# Substitutions in a minibinder against bacterial thioredoxin

The target is bacterial thioredoxin.

Target sequence: MASAKEISDNEFNDEVLNSDKVVLVDFWAPWCGPCQAMGSILDKVAEYLKEIKFVKVNVDENPEASNTFGVMSIPTLLIFKEGKVADQMIGLQSEDALKKKLSQIK

Starting binder sequence: MKRRLKRMLDEIEGGVDRLAREGAATDAEIAQYRSDVKFLKMRLERAGPDRYEILLAAIEMFARRVFQ

Structure prediction before any mutation:
Amino acid sequence: MASAKEISDNEFNDEVLNSDKVVLVDFWAPWCGPCQAMGSILDKVAEYLKEIKFVKVNVDENPEASNTFGVMSIPTLLIFKEGKVADQMIGLQSEDALKKKLSQIK
Amino acid sequence: MKRRLKRMLDEIEGGVDRLAREGAATDAEIAQYRSDVKFLKMRLERAGPDRYEILLAAIEMFARRVFQ
């Protein structure tokens, strides 16, 4: 089972902003139940959408990216394209909602 | 301002507890609200004064969701 790559604040620029792929960023924390459910769904979707880079940021340990992008609720999924936020999904998303949103990103 | 924001989050948490006791929100909604309380408390604890206005706006919007 693939897991989204865990990245730190120090890795965010290279892994997300400078990526030549569309990057989905999962902002999460270990104490957040809905975040755990979201992570399981993302692991499934990542197997089917290999052209999208999936990463996760533990906001307990890495507060800078979530502060910079104004994340006020977790889980929050930010979708980056060419170094800019292309879309966002706030709160737990169904697999179908996630797939639909990702199919719309060019 | 930090003490005020902490009191607001405590009041929101009490509101979430009441929704749970009364069955006035789904289990999923309650889990999300409890996660948001904890996340915002963490952000507030780490925040300098330059962040308090942004946090106040977020907390007020959260209160409207819980107390609507």

All structures and binding effects described here are computed, and none has been measured.

## Round 1: D36K, R43K and L55Q

The binder substitutions D36K, R43K and L55Q sharply reduce predicted binding relative to the starting design, which remains the running best. Originally, D36 in helix 2 hydrogen-bonds to target S73, R43 bonds to target N67 and the V71 backbone, and L55 in helix 3 rests against target M72. The variant cannot be placed reliably. Charge reversal at 36 and added polarity at 55 are plausible causes, but neither is isolated.

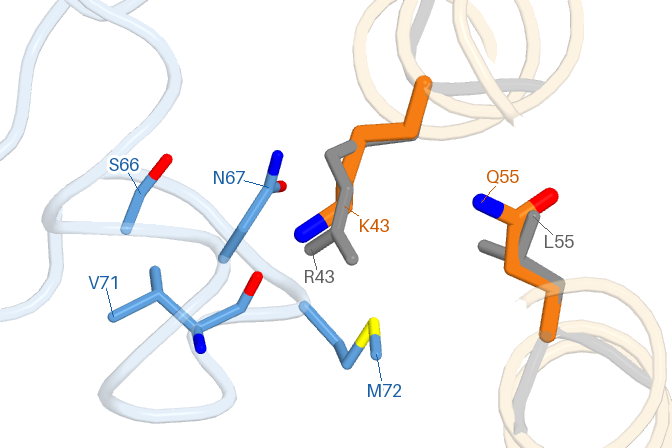
R43K and L55Q are overlaid on the earlier pose near target S66, N67, V71 and M72, with old side chains gray, new ones orange and target residues blue. Each close-up shows one of several predicted models, with close polar atoms joined by dashes; the description keeps to bonds found in a majority of the models.

## Round 2: D36H

D36H alone causes a large predicted loss. The binder's aspartate accepts a hydrogen bond from target S73, whereas the histidine variant has no dependable binding position. A small carboxylate probably suits this spot better than a bulkier, mostly neutral ring.

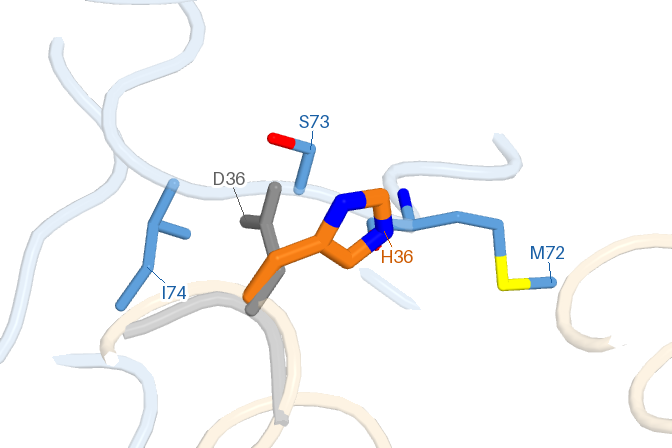
D36H is superimposed on the earlier pose beside target M72, S73 and I74.

## Round 3: Q32N, M42Q and R43M

With Q32N, M42Q and R43M, the modelled interface deteriorates severely. These helix 2 substitutions shorten the side chain that bonds to the target's I74 backbone, put an amide where methionine meets target V59 and D60, and remove the hydrogen-bonding group at binder position 43. No trustworthy pose emerges, and the effects cannot be separated.

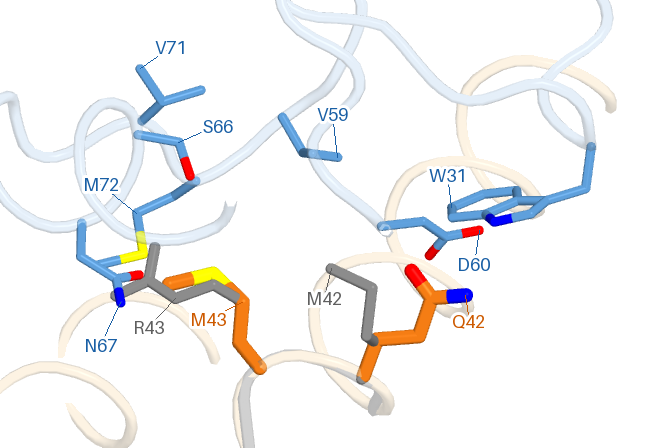
R43M and M42Q appear on the earlier pose with target W31, V59, D60, N67, V71 and M72.

## Round 4: F39V, R46M and A58N

Predicted affinity falls steeply with F39V, R46M and A58N. In the running best, F39 lies against target V59, V71, M72, S73 and I74, a patch that valine is probably too small to cover. Binder R46 normally bonds to the backbone of target V59 and D60, and binder A58 touches target M72. The variant's placement is uncertain, so any of the substitutions could contribute.

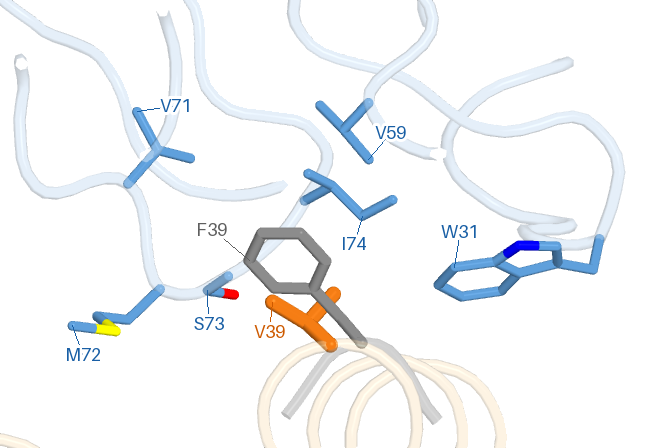
F39V is shown with target W31, V59 and V71 through I74.

## Round 5: L40R

L40R makes the modelled interaction much weaker. Leucine's nonpolar contact with target M72 gives way to an arginine hydrogen bond with that residue's backbone. Binder S35 also leaves target C32 and bonds to the target's I74 backbone. The new bonds evidently do not compensate, perhaps because a long, charged side chain fits poorly beside the methionine.

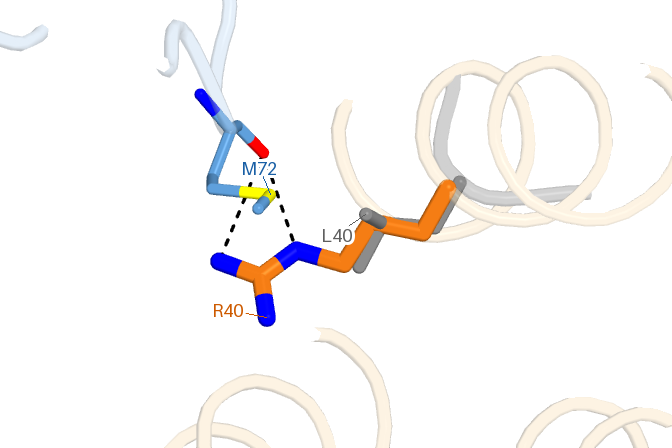
L40R is drawn next to target M72.

## Round 6: F39M

Predicted binding is reduced by F39M. Methionine keeps the contacts with target V59, V71, M72 and I74 and reaches W31, but no longer meets S73. Binder D36 also loses its close fit against target S73, and binder S35 trades target C32 for a bond to the I74 backbone. A flexible chain may fill this site less well than a flat, rigid ring.

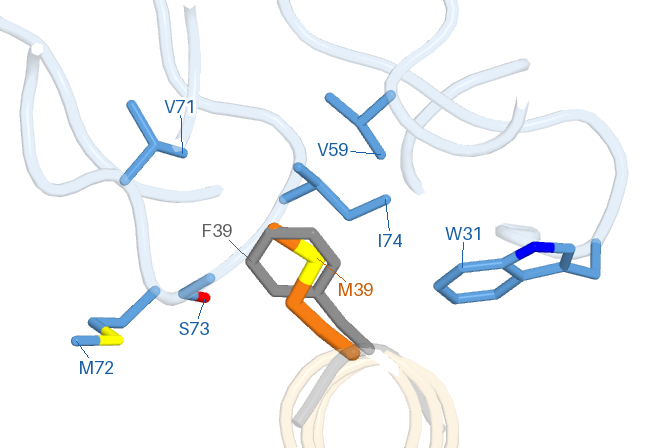
F39M is displayed among target W31, V59 and V71 through I74.

## Round 7: Q32P, F39W and R46E

Combining Q32P, F39W and R46E produces a large predicted loss, and the complex has no well-defined arrangement. Proline can distort helix 2 and cannot reproduce glutamine's bond to the target's I74 backbone. Tryptophan may crowd the phenylalanine site, while glutamate brings negative charge toward target D60. Their separate costs are unknown.

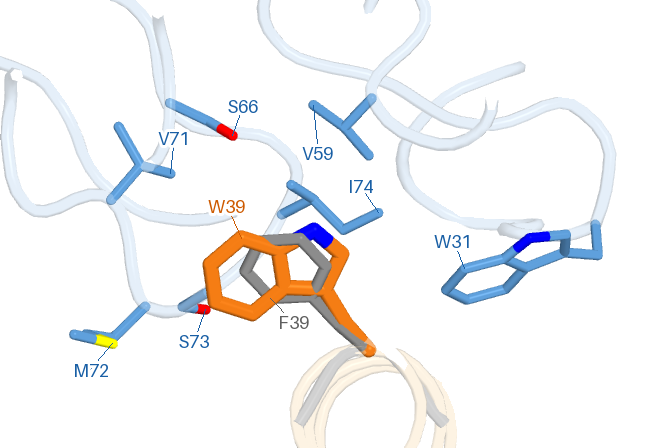
F39W is placed on the earlier pose near target W31, V59, S66 and V71 through I74.

## Round 8: R46M

With R46M as the only substitution, predicted affinity falls. Arginine's hydrogen bonds to the backbone of target V59 and D60 are replaced by a nonpolar contact with target P63, suggesting that this loop favors a hydrogen-bond donor. The loss is smaller than in round 4, so F39V, A58N or both probably added to that result.

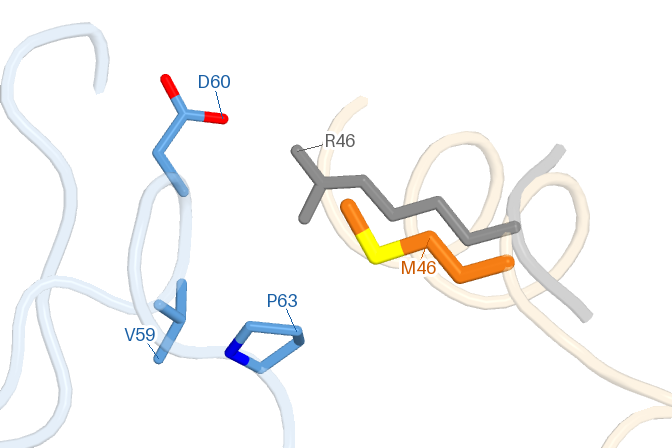
R46M is shown alongside target V59, D60 and P63.

## Round 9: K38M, L40N and R43L

K38M, L40N and R43L leave predicted binding essentially unchanged, and the starting design stays the running best. Binder M38 lies against target W31 as lysine did, and binder F39 now touches that ring too. Binder N40 swaps nonpolar contact with target M72 for a bond to its backbone. Binder L43 keeps contact with M72 but gives up the bonds to target N67 and V71. Gains and losses may cancel, but neither L40 nor R43 appears indispensable.

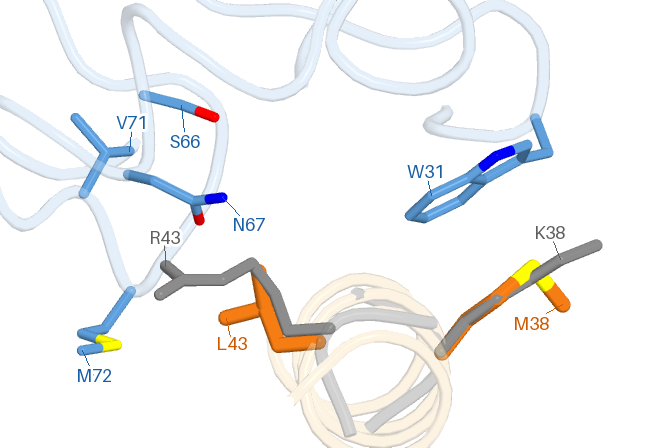
R43L and K38M are pictured with target W31, S66, N67, V71 and M72.

## Round 10: L40Q, R43L and R46Q

The modelled interface deteriorates with L40Q, R43L and R46Q. Much as in round 9, binder Q40 bonds to the target's M72 backbone, L43 rests on M72, and F39 gains target W31. Binder Q46, however, only grazes target P63 and makes none of arginine's backbone bonds. Together with round 8, this points toward position 46, although R46Q is not tested alone.

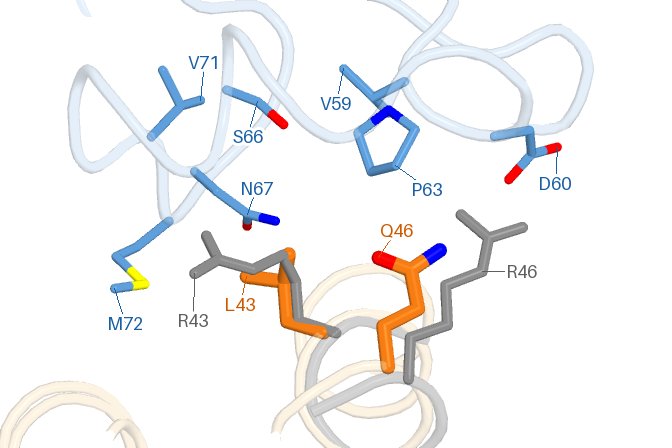
R43L and R46Q are drawn with target V59, D60, P63, N67, V71 and M72.

## Round 11: F39Y, L40Y and R46Y

F39Y, L40Y and R46Y greatly weaken the modelled interaction. Tyrosine adds a hydroxyl at the largely nonpolar F39 site, adds bulk beside target M72, and replaces the arginine that bonds to target V59 and D60. Crowding is possible, but without a credible pose the cause stays unresolved.

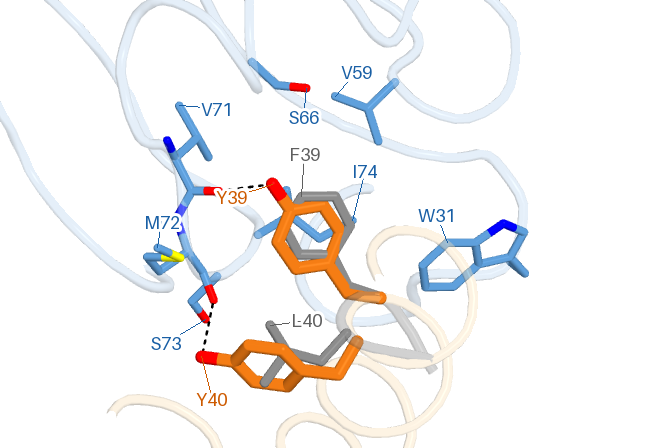
F39Y and L40Y are shown with target W31, V59, S66 and V71 through I74.

## Round 12: Q32S, R46K and A58E

A large predicted loss follows Q32S, R46K and A58E, and the binder's position becomes uncertain. Serine is probably too short to reach the target's I74 backbone as glutamine does. Lysine keeps the charge at 46 but lacks arginine's broad donor group, and glutamate puts a charge where alanine touched target M72. No one substitution can be singled out.

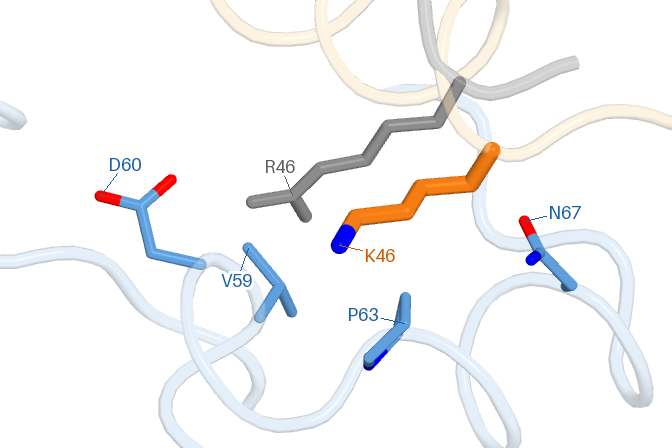
R46K is depicted near target V59, D60, P63 and N67.

## Round 13: D36Y, F39W and R46K

Predicted binding is reduced with D36Y, F39W and R46K, and the binder adopts a different pose. Its Y36, in place of the aspartate at target S73, lies along target T68, F69 and G70, bonding to the backbone of T68 and G70. Binder W39 meets target N67 and T68 instead of the phenylalanine's patch, and K46 finds no lasting partner. The larger rings may not fit the original site.

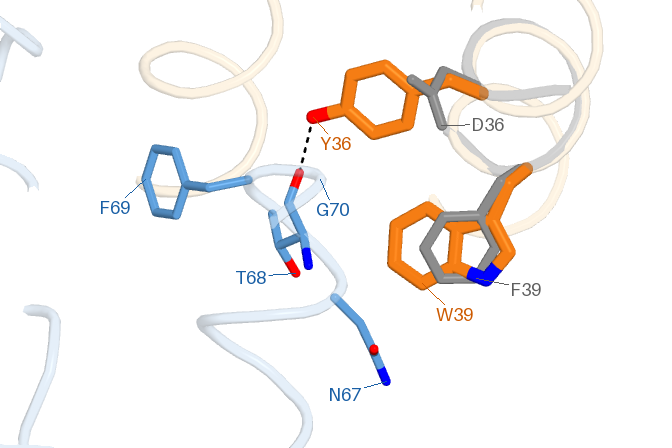
F39W and D36Y are shown with target N67 through G70, with the old binder superimposed on the new pose.

## Round 14: A31F, Q32I and I54V

A31F, Q32I and I54V lower predicted affinity drastically, leaving no reliable pose. Binder A31 sits against target P34, where phenylalanine may be too large. Isoleucine at 32 cannot make glutamine's bond to the target's I74 backbone. I54 in helix 3 only brushes target M72, so shortening it seems the least likely cause.

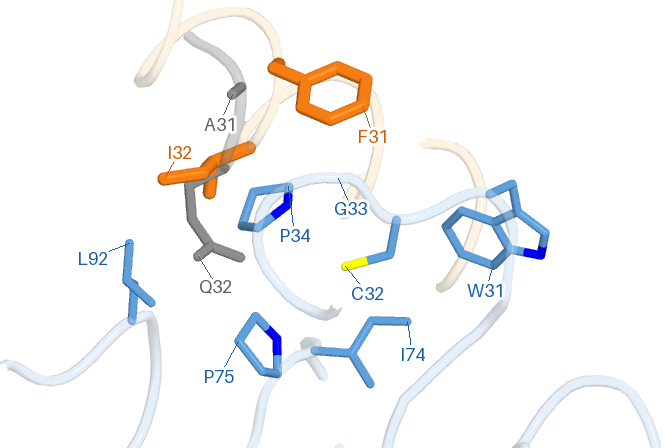
Q32I and A31F appear with target W31 through P34, I74, P75 and L92.

## Round 15: M42I

Predicted binding stays about the same with M42I, which is not carried forward. Binder methionine touches target V59 and D60, whereas isoleucine leans on target W31. One nonpolar contact seems able to stand in for another here.

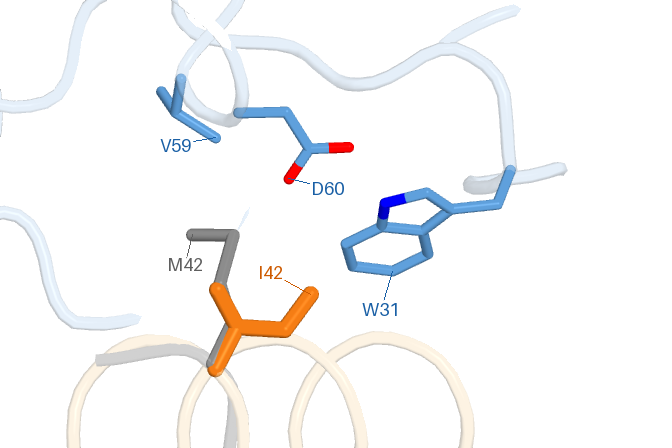
M42I is displayed beside target W31, V59 and D60.

## Round 16: D36I

The modelled interaction gets far weaker with D36I. Isoleucine cannot form aspartate's hydrogen bond to target S73, and the variant has no convincing pose. Taken with D36H, this suggests that the position needs a compact hydrogen-bond acceptor.

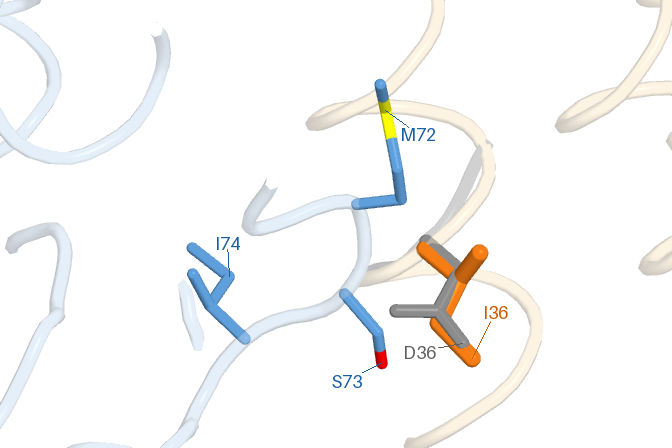
D36I is overlaid on the earlier pose near target M72, S73 and I74.

## Round 17: Q32M, F39S and L40F

With Q32M, F39S and L40F, predicted binding is greatly reduced and the binder cannot be positioned with confidence. The substitutions remove the amide that bonds to the target's I74 backbone, strip away the ring that covers target V59 and V71 through I74, and enlarge a neighbor of target M72. Losing the ring is a likely contributor, though it is not isolated.

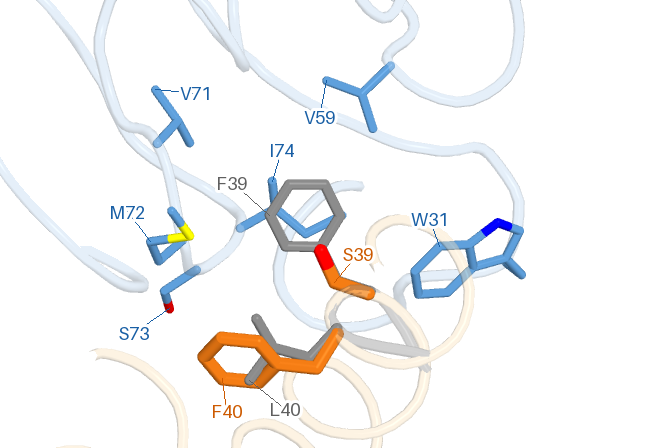
F39S and L40F are set on the earlier pose with target W31, V59 and V71 through I74.

## Round 18: K38R, I54A and R65K

K38R, I54A and R65K give a predicted gain, and this variant becomes the running best. Binder R38 lies against target W31 as lysine did. In helix 3, A54 only skims target M72, like isoleucine before it, and position 65 has no persistent target contact in either form. Arginine can stack favorably on tryptophan, but the contacts do not explain the gain, and no single substitution can be credited.

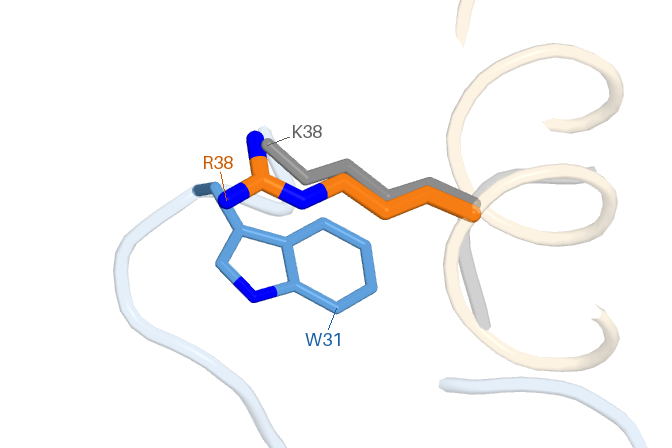
K38R is shown next to target W31.

## Round 19: R43K

Added to the new running best, R43K raises predicted affinity and is kept. Lysine preserves arginine's hydrogen bonds to target N67 and the V71 backbone, along with its contact with M72, and adds a bond to target S66. Binder R51 in helix 3 now lies against target N67. The smaller charged tip may fit better among these polar groups. This suggests that the loss in round 1 came from D36K or L55Q, although the backgrounds differ.

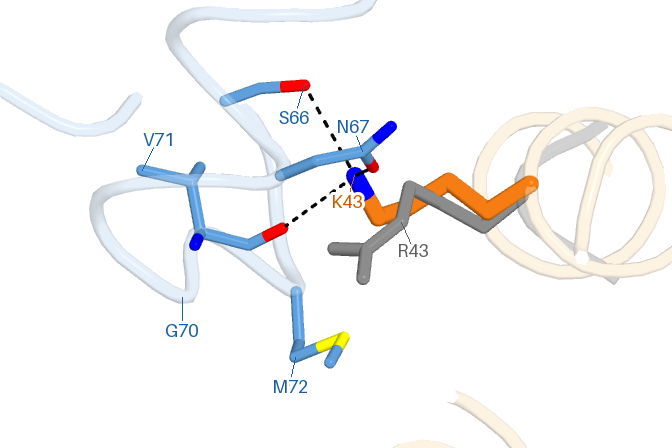
R43K is drawn with target S66, N67, G70, V71 and M72.

## The final design and what the target favors

The best design overall carries K38R, R43K, I54A and R65K. Its predicted binding is greatly improved over the start, and its interface is modelled with confidence.

Final binder sequence: MKRRLKRMLDEIEGGVDRLAREGAATDAEIAQYRSDVRFLKMKLERAGPDRYEALLAAIEMFARKVFQ

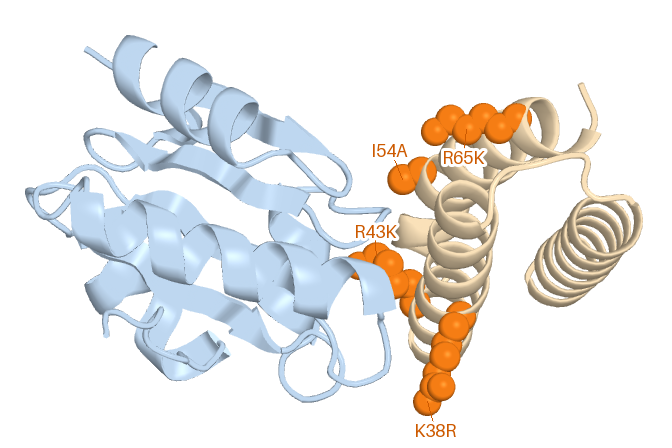
The whole final complex is shown with the target pale blue, the binder pale orange and the side chains that differ from the start as orange spheres.

The predictions favor a binder whose helix 2 sets a nonpolar center between hydrogen-bonding side chains. Phenylalanine at 39 covers target V59 and V71 through I74, and even methionine is a poorer modelled fit. Position 36 favors aspartate, which in the final design bonds to both target S73 and the I74 backbone. Position 46 favors arginine for the backbone of target V59 and D60, and position 43 favors lysine for target S66, N67 and V71. Glutamine at 32 and alanine at 31 seem worth keeping, though they are only changed in combinations.

Binder L40, L55 and A58 provide nonpolar contact with target M72, although asparagine at 40 is tolerated in one combination. Positions 38 and 42 are more permissive, accepting lysine, arginine or methionine at 38 and methionine or isoleucine at 42. The predictions argue against bulky or nonpolar residues at 36, replacing the ring at 39, placing arginine at 40, and giving up the backbone bonds made from 46.